# Designing a minibinder against a YdhG-like protein

The target is the YdhG-like domain-containing protein from Nitrosarchaeum sp. AC2.

Target sequence: MTESKKQTQTIDEYIATFPKNIQDILEQIRQIIKKSASKSEETISYGIPTFKLNGNLVHFAAFKNHIGFYPTPSAIKLFKKELSPYKQAKGSVQFPLDKPIPFEIIKKIVKQRVKENLSKKS

Starting binder sequence: MSEEDRRDYEELAFSILKDLEDEFDEEFLPFLYKAIERAKGSEEGFERLFDILMERVIRRRRED

Folding the sequences together gives this model.
């Protein structure tokens, strides 16, 4: 019998729930976001890693067979060509775990999201 | 909270739920869809739902 208490309250705790190979991928994504958005805040929202910078910036998570990346609908639309190899929805994209994760695309998207969020607050 | 703000969090929540679909067995799905309906219109309701869902997913990983 488990307590009804929230199991993951930090990105560290979230990452620790996965096998080591998945932990390494999640940490690499986390570090790319931290470096690209150095003033952002880490948190957990909707049970998944979340970064905030003047509002929500990006979310990401690991699933059975893919990474889910949630950079907002505007970012998905803007990067549609570069994201064309991947399964997309309005505000999300899937990166299969059986293929290399496109860290450079993630970085470009995060930098664009930073620019967007900072310009809305100025 | 504006209506646009409410739709934004619901779109995010549904996107994550779609990705979570493969984490749950077919017998759980009717319960999940009912819980989603109860959470609609409330960001706090979705947050609470996701806390429950992620706890269930984590527990299953530990059992495997």

Every structure and outcome here comes from computer prediction, not from measurement.

1. Problem: What happens when the starting binder takes Glu11Arg in its first helix and Phe50Met in its third? Solution: Binding is predicted to diminish sharply. Originally, Glu11 lies against target Lys90 and Phe50 against target Tyr46. The mutant cannot be placed reliably, so its contacts are unknown. Putting a positive charge near a lysine and removing an aromatic ring are both plausible costs.

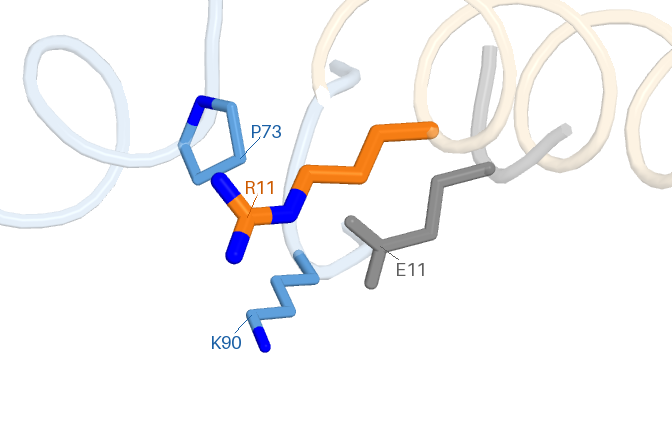
Binder swap Glu11Arg near target Pro73 and Lys90, with the old side chain gray, the new one orange and target residues blue. In every panel, a dashed line is a polar contact in that particular model; only those that persist from model to model count as bonds in the text.

2. Problem: How does the binder fare with Glu11Tyr and, in the third helix, Met54Ala? Solution: It is inferior by the score. Tyr11 still meets target Lys90, but without a complementary charge. Ala54 only grazes target Gly47, where methionine rested, and binder Glu47 loses its contact with target Ser45 and its hydrogen bond to the target backbone. Either swap could be responsible.

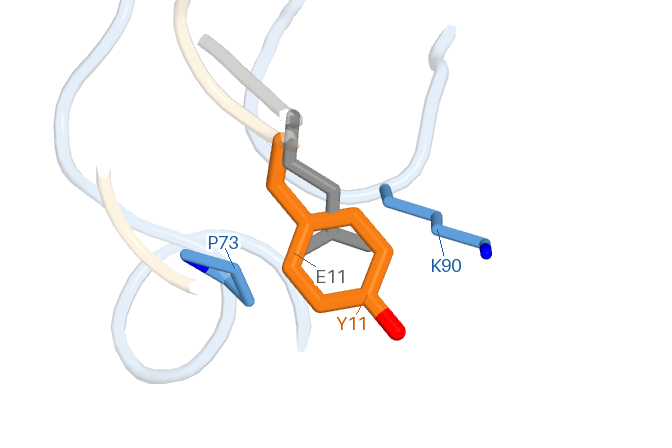
Binder swap Glu11Tyr beside target Pro73 and Lys90.

3. Problem: What if two binder glutamates turn hydrophobic, through Glu23Phe in the first helix and Glu47Ile in the third? Solution: This is expected to hurt badly. Glu23 hydrogen bonds to the backbone of target Lys64, and Glu47 to that of target Tyr46. Neither new side chain can make such a bond, which may matter, though the mutant yields no dependable complex to inspect.

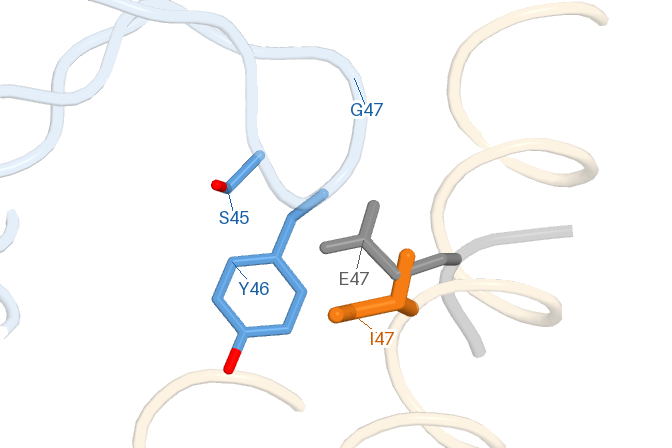
Binder swap Glu47Ile with target Ser45, Tyr46 and Gly47.

4. Problem: What do the neighboring third-helix swaps Phe46Met and Glu47Thr do? Solution: They are predicted to diminish binding. Both original residues lean on target Tyr46, whereas Met46 hardly reaches it and Thr47 has no lasting partner. Farther along, binder Arg61 trades its hydrogen bond with target Thr17 for one with the backbone of target Ala62. Thinner packing around the tyrosine is a reasonable explanation.

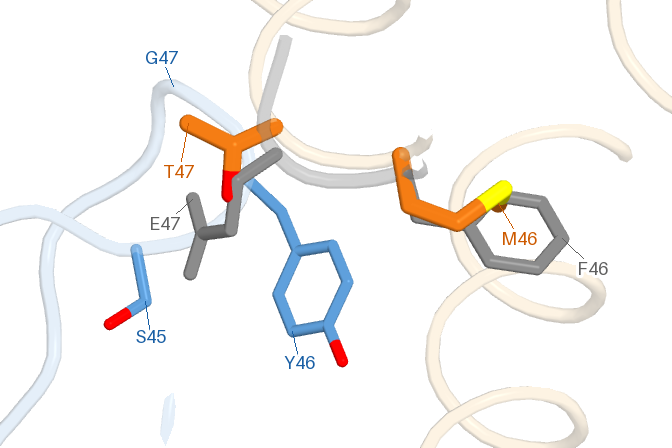
Binder swaps Glu47Thr and Phe46Met near target Ser45, Tyr46 and Gly47.

5. Problem: Suppose Phe50Met and Met54Tyr move an aromatic ring one turn along the binder's third helix. What follows? Solution: The mutant is far inferior by the score. The original residues cover target Tyr46 and Gly47, but no trustworthy arrangement emerges for their replacements. Methionine may substitute poorly for a flat ring, and tyrosine may crowd the target's loop.

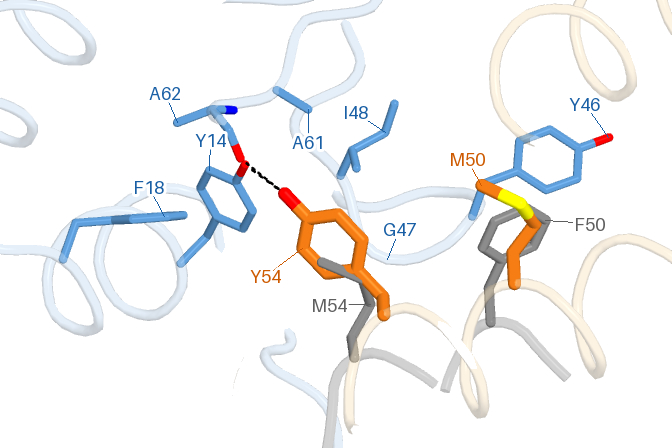
Binder swaps Met54Tyr and Phe50Met among target Phe18, Tyr46, Gly47 and Ile48.

6. Problem: What comes of removing two third-helix acids with Glu47Lys and Asp51Ala? Solution: The pair is predicted to boost binding, and this becomes the best design so far. Lys47 stays against target Tyr46, giving up glutamate's backbone hydrogen bond and its contact with target Ser45. Asp51 lay against target Lys6, while Ala51 just brushes target Gln7, Tyr46 and Gly47. Binder Met54 now reaches target Ile48 and Phe63, and binder Lys18 meets target Ala89, although binder Phe46 loses its packing and binder Arg61 its hydrogen bond. Perhaps the helix settles into a better hydrophobic fit, but neither swap can be credited alone.

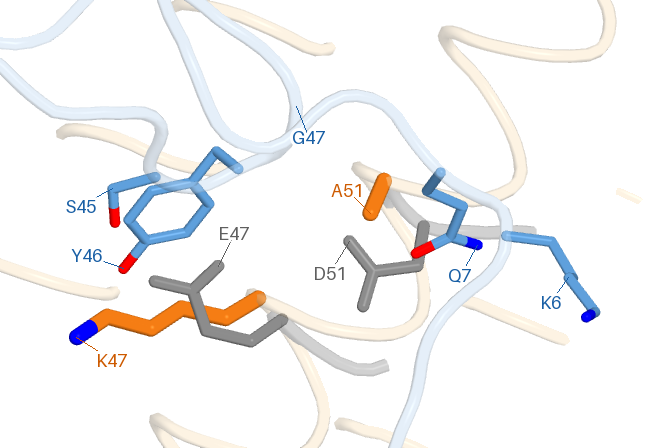
Binder swaps Glu47Lys and Asp51Ala with target Lys6, Gln7, Ser45, Tyr46 and Gly47.

7. Problem: With those swaps carried forward, how do Glu11Leu and Phe50Val perform? Solution: They are expected to hurt greatly. Leu11 keeps the contact with target Lys90 and Val50 the one with target Tyr46, so the partners alone do not explain it. Leucine offers the lysine no opposite charge, however, and valine probably covers less of the tyrosine.

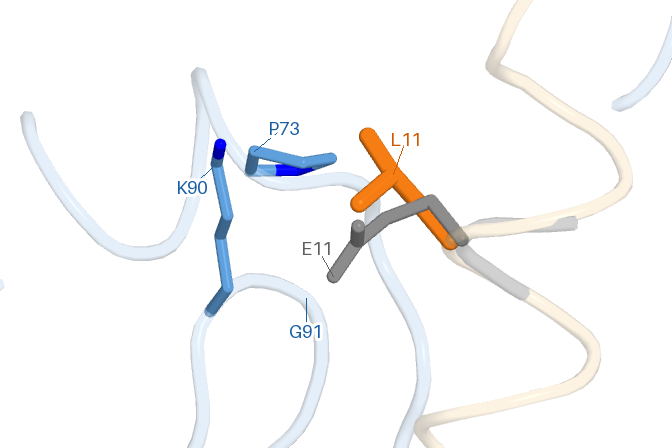
Binder swap Glu11Leu near target Pro73, Lys90 and Gly91.

8. Problem: What about Ser15Gly in the first helix, with Asp64Gln at the binder's tail? Solution: This mutant is superior by the score, and both swaps are kept. Ser15 rested on target Tyr70, while glycine only skims that ring and target Ser92. Binder position 64 has no stable contact either way. Binder Glu11 gains target Pro73, and binder Glu43 and Phe46 regain a hydrogen bond and packing, respectively, with target Tyr46, while binder Lys18 leaves target Ala89. Glycine usually destabilizes helices, but here its small size may allow closer seating.

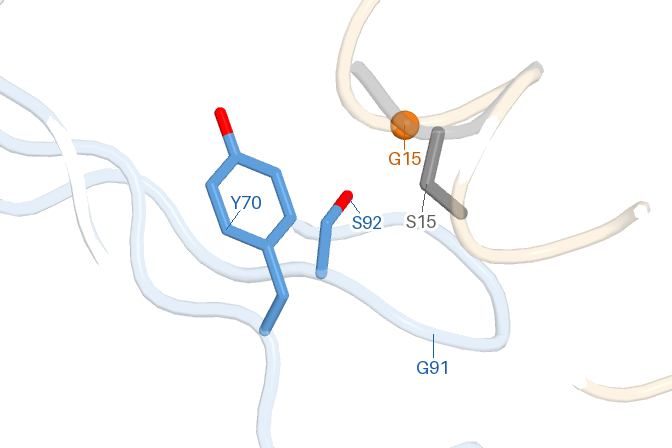
Binder swap Ser15Gly facing target Tyr70, Gly91 and Ser92.

9. Problem: Glu55Asp and Arg61Lys both preserve charge in the third helix, so what is their effect? Solution: Predicted binding diminishes. Binder position 55 remains at the fringe, near target Gln7. Arg61 lay against target Phe18, but Lys61 makes only glancing contact with it and with target Ala62, Phe63 and Lys64. Arginine's longer reach and flat charged tip may suit this aromatic neighbor better.

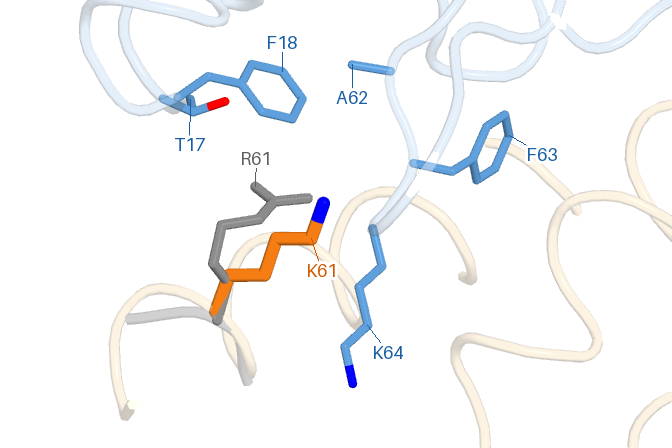
Binder swap Arg61Lys with target Phe18, Ala62, Phe63 and Lys64.

10. Problem: How does the binder respond to Ile16Leu in the first helix and Arg62Leu in the third? Solution: The swaps are expected to help, and they join the best design so far. Leu16 nestles against target Tyr46, Ile48 and Tyr70, just as isoleucine did, and binder position 62 still only grazes target Thr17. The contacts do not explain the gain, though leucine's shape or its preference for helices might contribute.

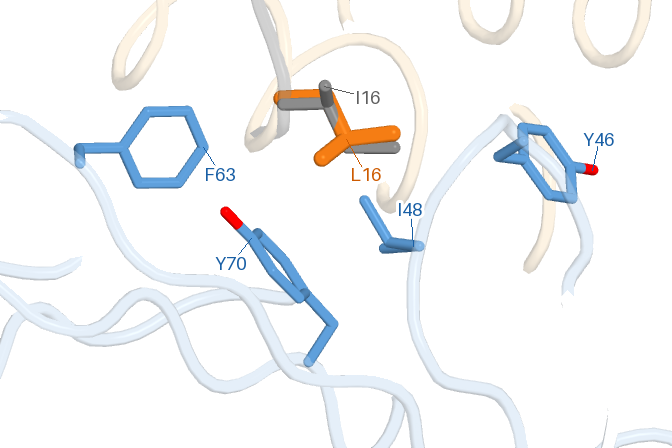
Binder swap Ile16Leu among target Tyr46, Ile48, Phe63 and Tyr70.

11. Problem: What results from pairing Arg7Glu, early in the first helix, with Met54Gln? Solution: By the score, the mutant is inferior. Where Arg7 scarcely met target Pro73, Glu7 forms a salt bridge with target Lys90. Gln54 keeps target Gly47 and Ile48 but loses target Phe63. A polar amide in this hydrophobic patch probably costs more than the salt bridge returns.

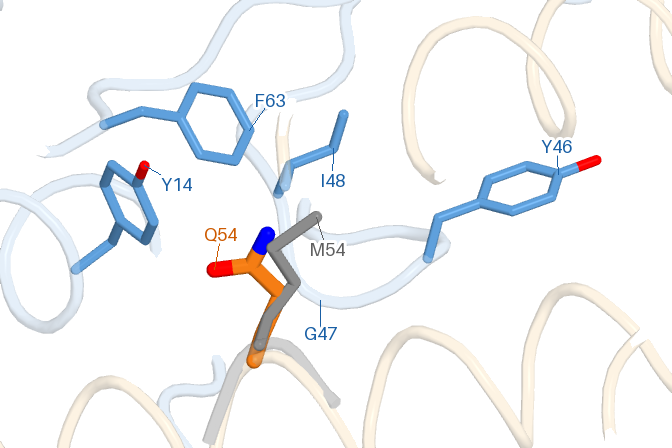
Binder swap Met54Gln near target Gly47, Ile48 and Phe63.

12. Problem: Where do Phe50Tyr and Leu62Glu leave the binder? Solution: They are predicted to diminish binding substantially. Tyr50 stays against target Tyr46 and adds a hydrogen bond to its backbone, while Glu62 loses the faint contact with target Thr17. Binder Asp22 gains hydrogen bonds to target Asn65 and His66, yet binder Met54 comes away from target Gly47, Ile48 and Phe63. The added hydroxyl may shift the helix, trading valuable packing for less useful polar bonds.

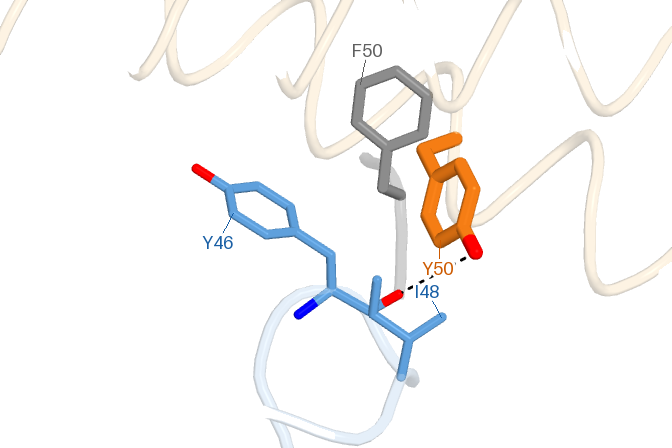
Binder swap Phe50Tyr beside target Tyr46 and Ile48.

13. Problem: What if Arg7Glu comes with Ile52Arg in the third helix? Solution: Predicted binding is essentially unchanged, and neither swap is kept. Glu7 again forms a salt bridge with target Lys90 and now rests on target Pro73. Binder position 52 has no regular partner before or after. The salt bridge seems to add little, perhaps because water competes for it, which points to Met54Gln as the liability in mutant 11.

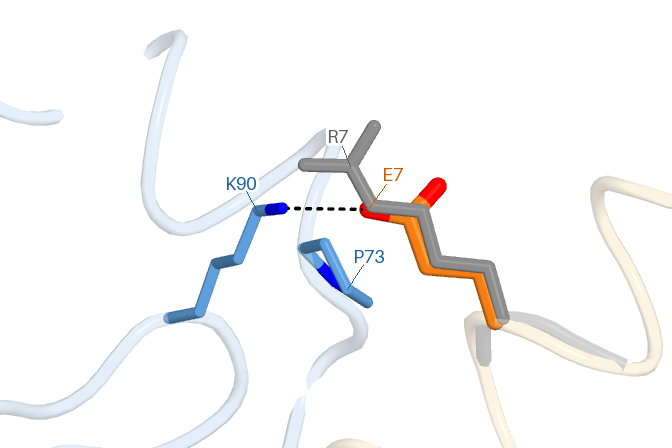
Binder swap Arg7Glu with target Pro73 and Lys90.

14. Problem: How does Met54Gln behave alongside Arg61Trp? Solution: The combination is expected to hurt severely. Gln54 once more lacks methionine's contact with target Phe63. Trp61 retains target Phe18 and spreads onto target Pro19 and Lys64. That wider footprint apparently fails to make up for the lost packing and may carry its own cost.

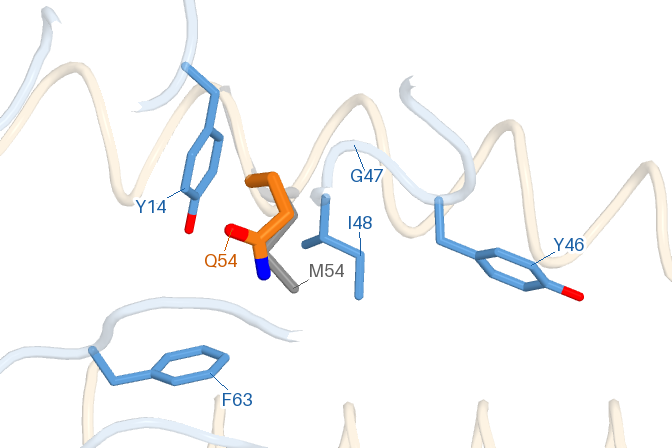
Binder swap Met54Gln shown with target Tyr46, Gly47, Ile48 and Phe63.

15. Problem: And if the binder keeps Met54 while taking Glu55Gln and Arg61Trp? Solution: The result is inferior by the score to the best design so far. Gln55 gives up a marginal contact with target Gln7. Trp61 extends beyond target Phe18 to target Pro19, Ile22 and Lys64. Touching more residues evidently need not mean fitting better, and the contacts leave this loss unexplained.

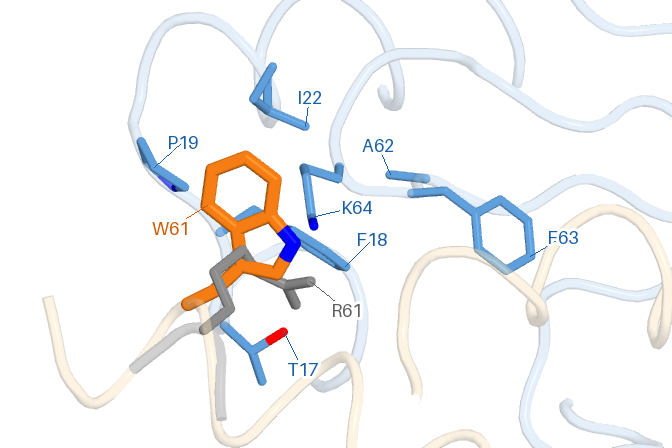
Binder swap Arg61Trp among target Phe18, Pro19, Ile22 and Lys64.

16. Problem: What do Ile52Arg and Arg61Trp do together? Solution: They are predicted to diminish binding. Binder position 52 again stays out of the interface, while Trp61 adds target Pro19 to the existing contact with target Phe18. Since Ile52Arg was part of a neutral pair in mutant 13, tryptophan is the likelier cause, whether through bulk or loss of charge.

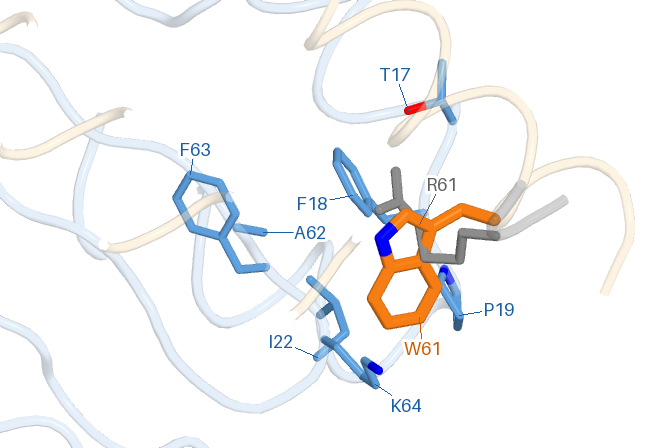
Binder swap Arg61Trp near target Thr17, Phe18 and Pro19.

17. Problem: What is the effect of Leu12Ser in the first helix, combined with Arg61His? Solution: Predicted binding falls steeply. Leu12 ordinarily sits among target Tyr46, His59 and Tyr70, and Arg61 against target Phe18. The mutant's placement is too uncertain to read contacts from. Small, polar serine would probably leave a gap among those rings, though histidine may share the blame.

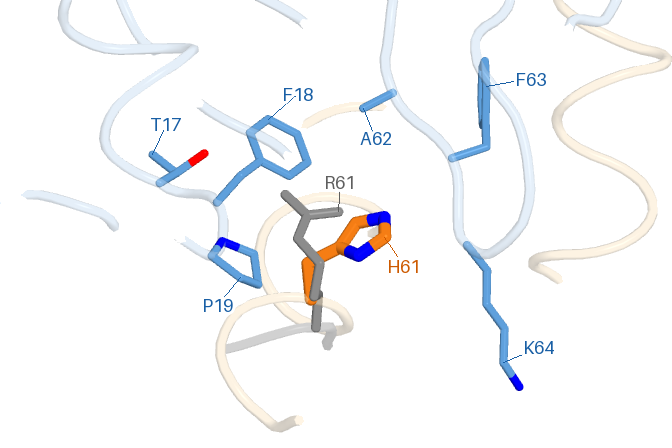
Binder swap Arg61His with target Thr17, Phe18 and Pro19.

18. Problem: How does the binder do with Phe50Met and Glu55Gln? Solution: It is far inferior by the score. Met50 keeps the contact with target Tyr46, which binder Tyr9 now also reaches. Gln55 replaces a slight contact with target Gln7 by a hydrogen bond to the backbone of target Lys6. These contacts do not account for the drop, but every mutant lacking binder Phe50 fares very poorly, suggesting that its plain aromatic ring matters.

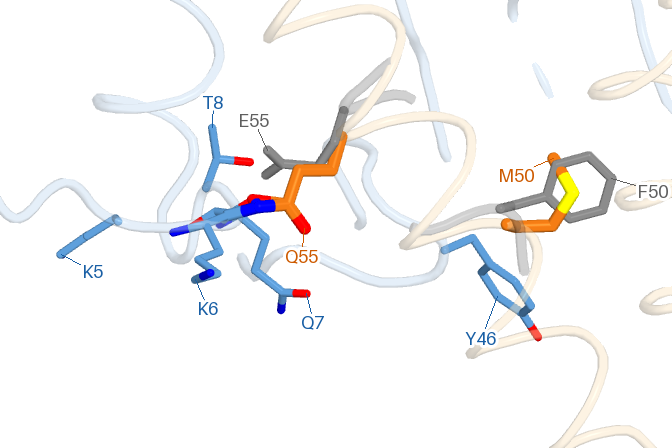
Binder swaps Glu55Gln and Phe50Met with target Lys6, Gln7 and Tyr46.

The best design overall is mutant 10, which carries Ser15Gly, Ile16Leu, Glu47Lys, Asp51Ala, Arg62Leu and Asp64Gln. It is far superior to the start by the score, and its interface is predicted with confidence.

Final binder sequence: MSEEDRRDYEELAFGLLKDLEDEFDEEFLPFLYKAIERAKGSEEGFKRLFAILMERVIRRRLEQ

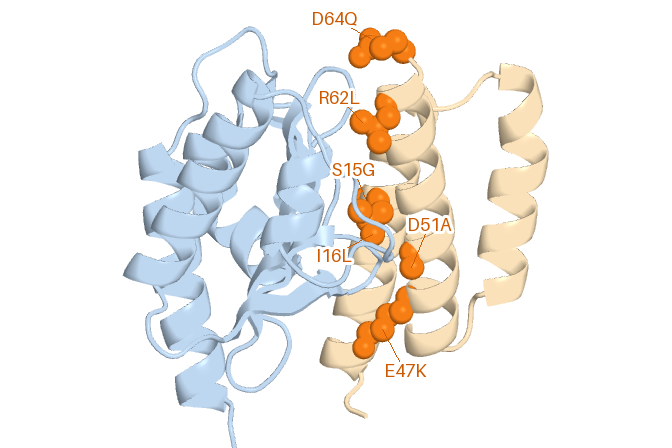
The whole final complex, with the target pale blue, the binder pale orange and side chains that differ from the start as orange spheres.

What does this target want from a binder? The predictions favor two helices laying hydrophobic side chains over target Tyr46, Ile48, Phe63 and Tyr70. On the binder, that means leucines at 12, 16 and 20, phenylalanines at 46 and 50, and a flexible, nonpolar methionine at 54. Around this core, binder Asp19, never varied, hydrogen bonds to target His66, Tyr70 and Gln94. Binder Glu23 and Glu43 add further hydrogen bonds, binder Glu11 meets target Lys90, and binder Arg61 rests on target Phe18.

The predictions also favor small residues at binder positions 15 and 51, along with lysine at 47, although paired swaps make each individual preference an inference. On the binder, they argue against replacing Phe50, even with tyrosine, making position 12 or 54 small or polar, exchanging Glu11 or Arg61, and gaining hydrogen bonds or salt bridges at the expense of hydrophobic packing.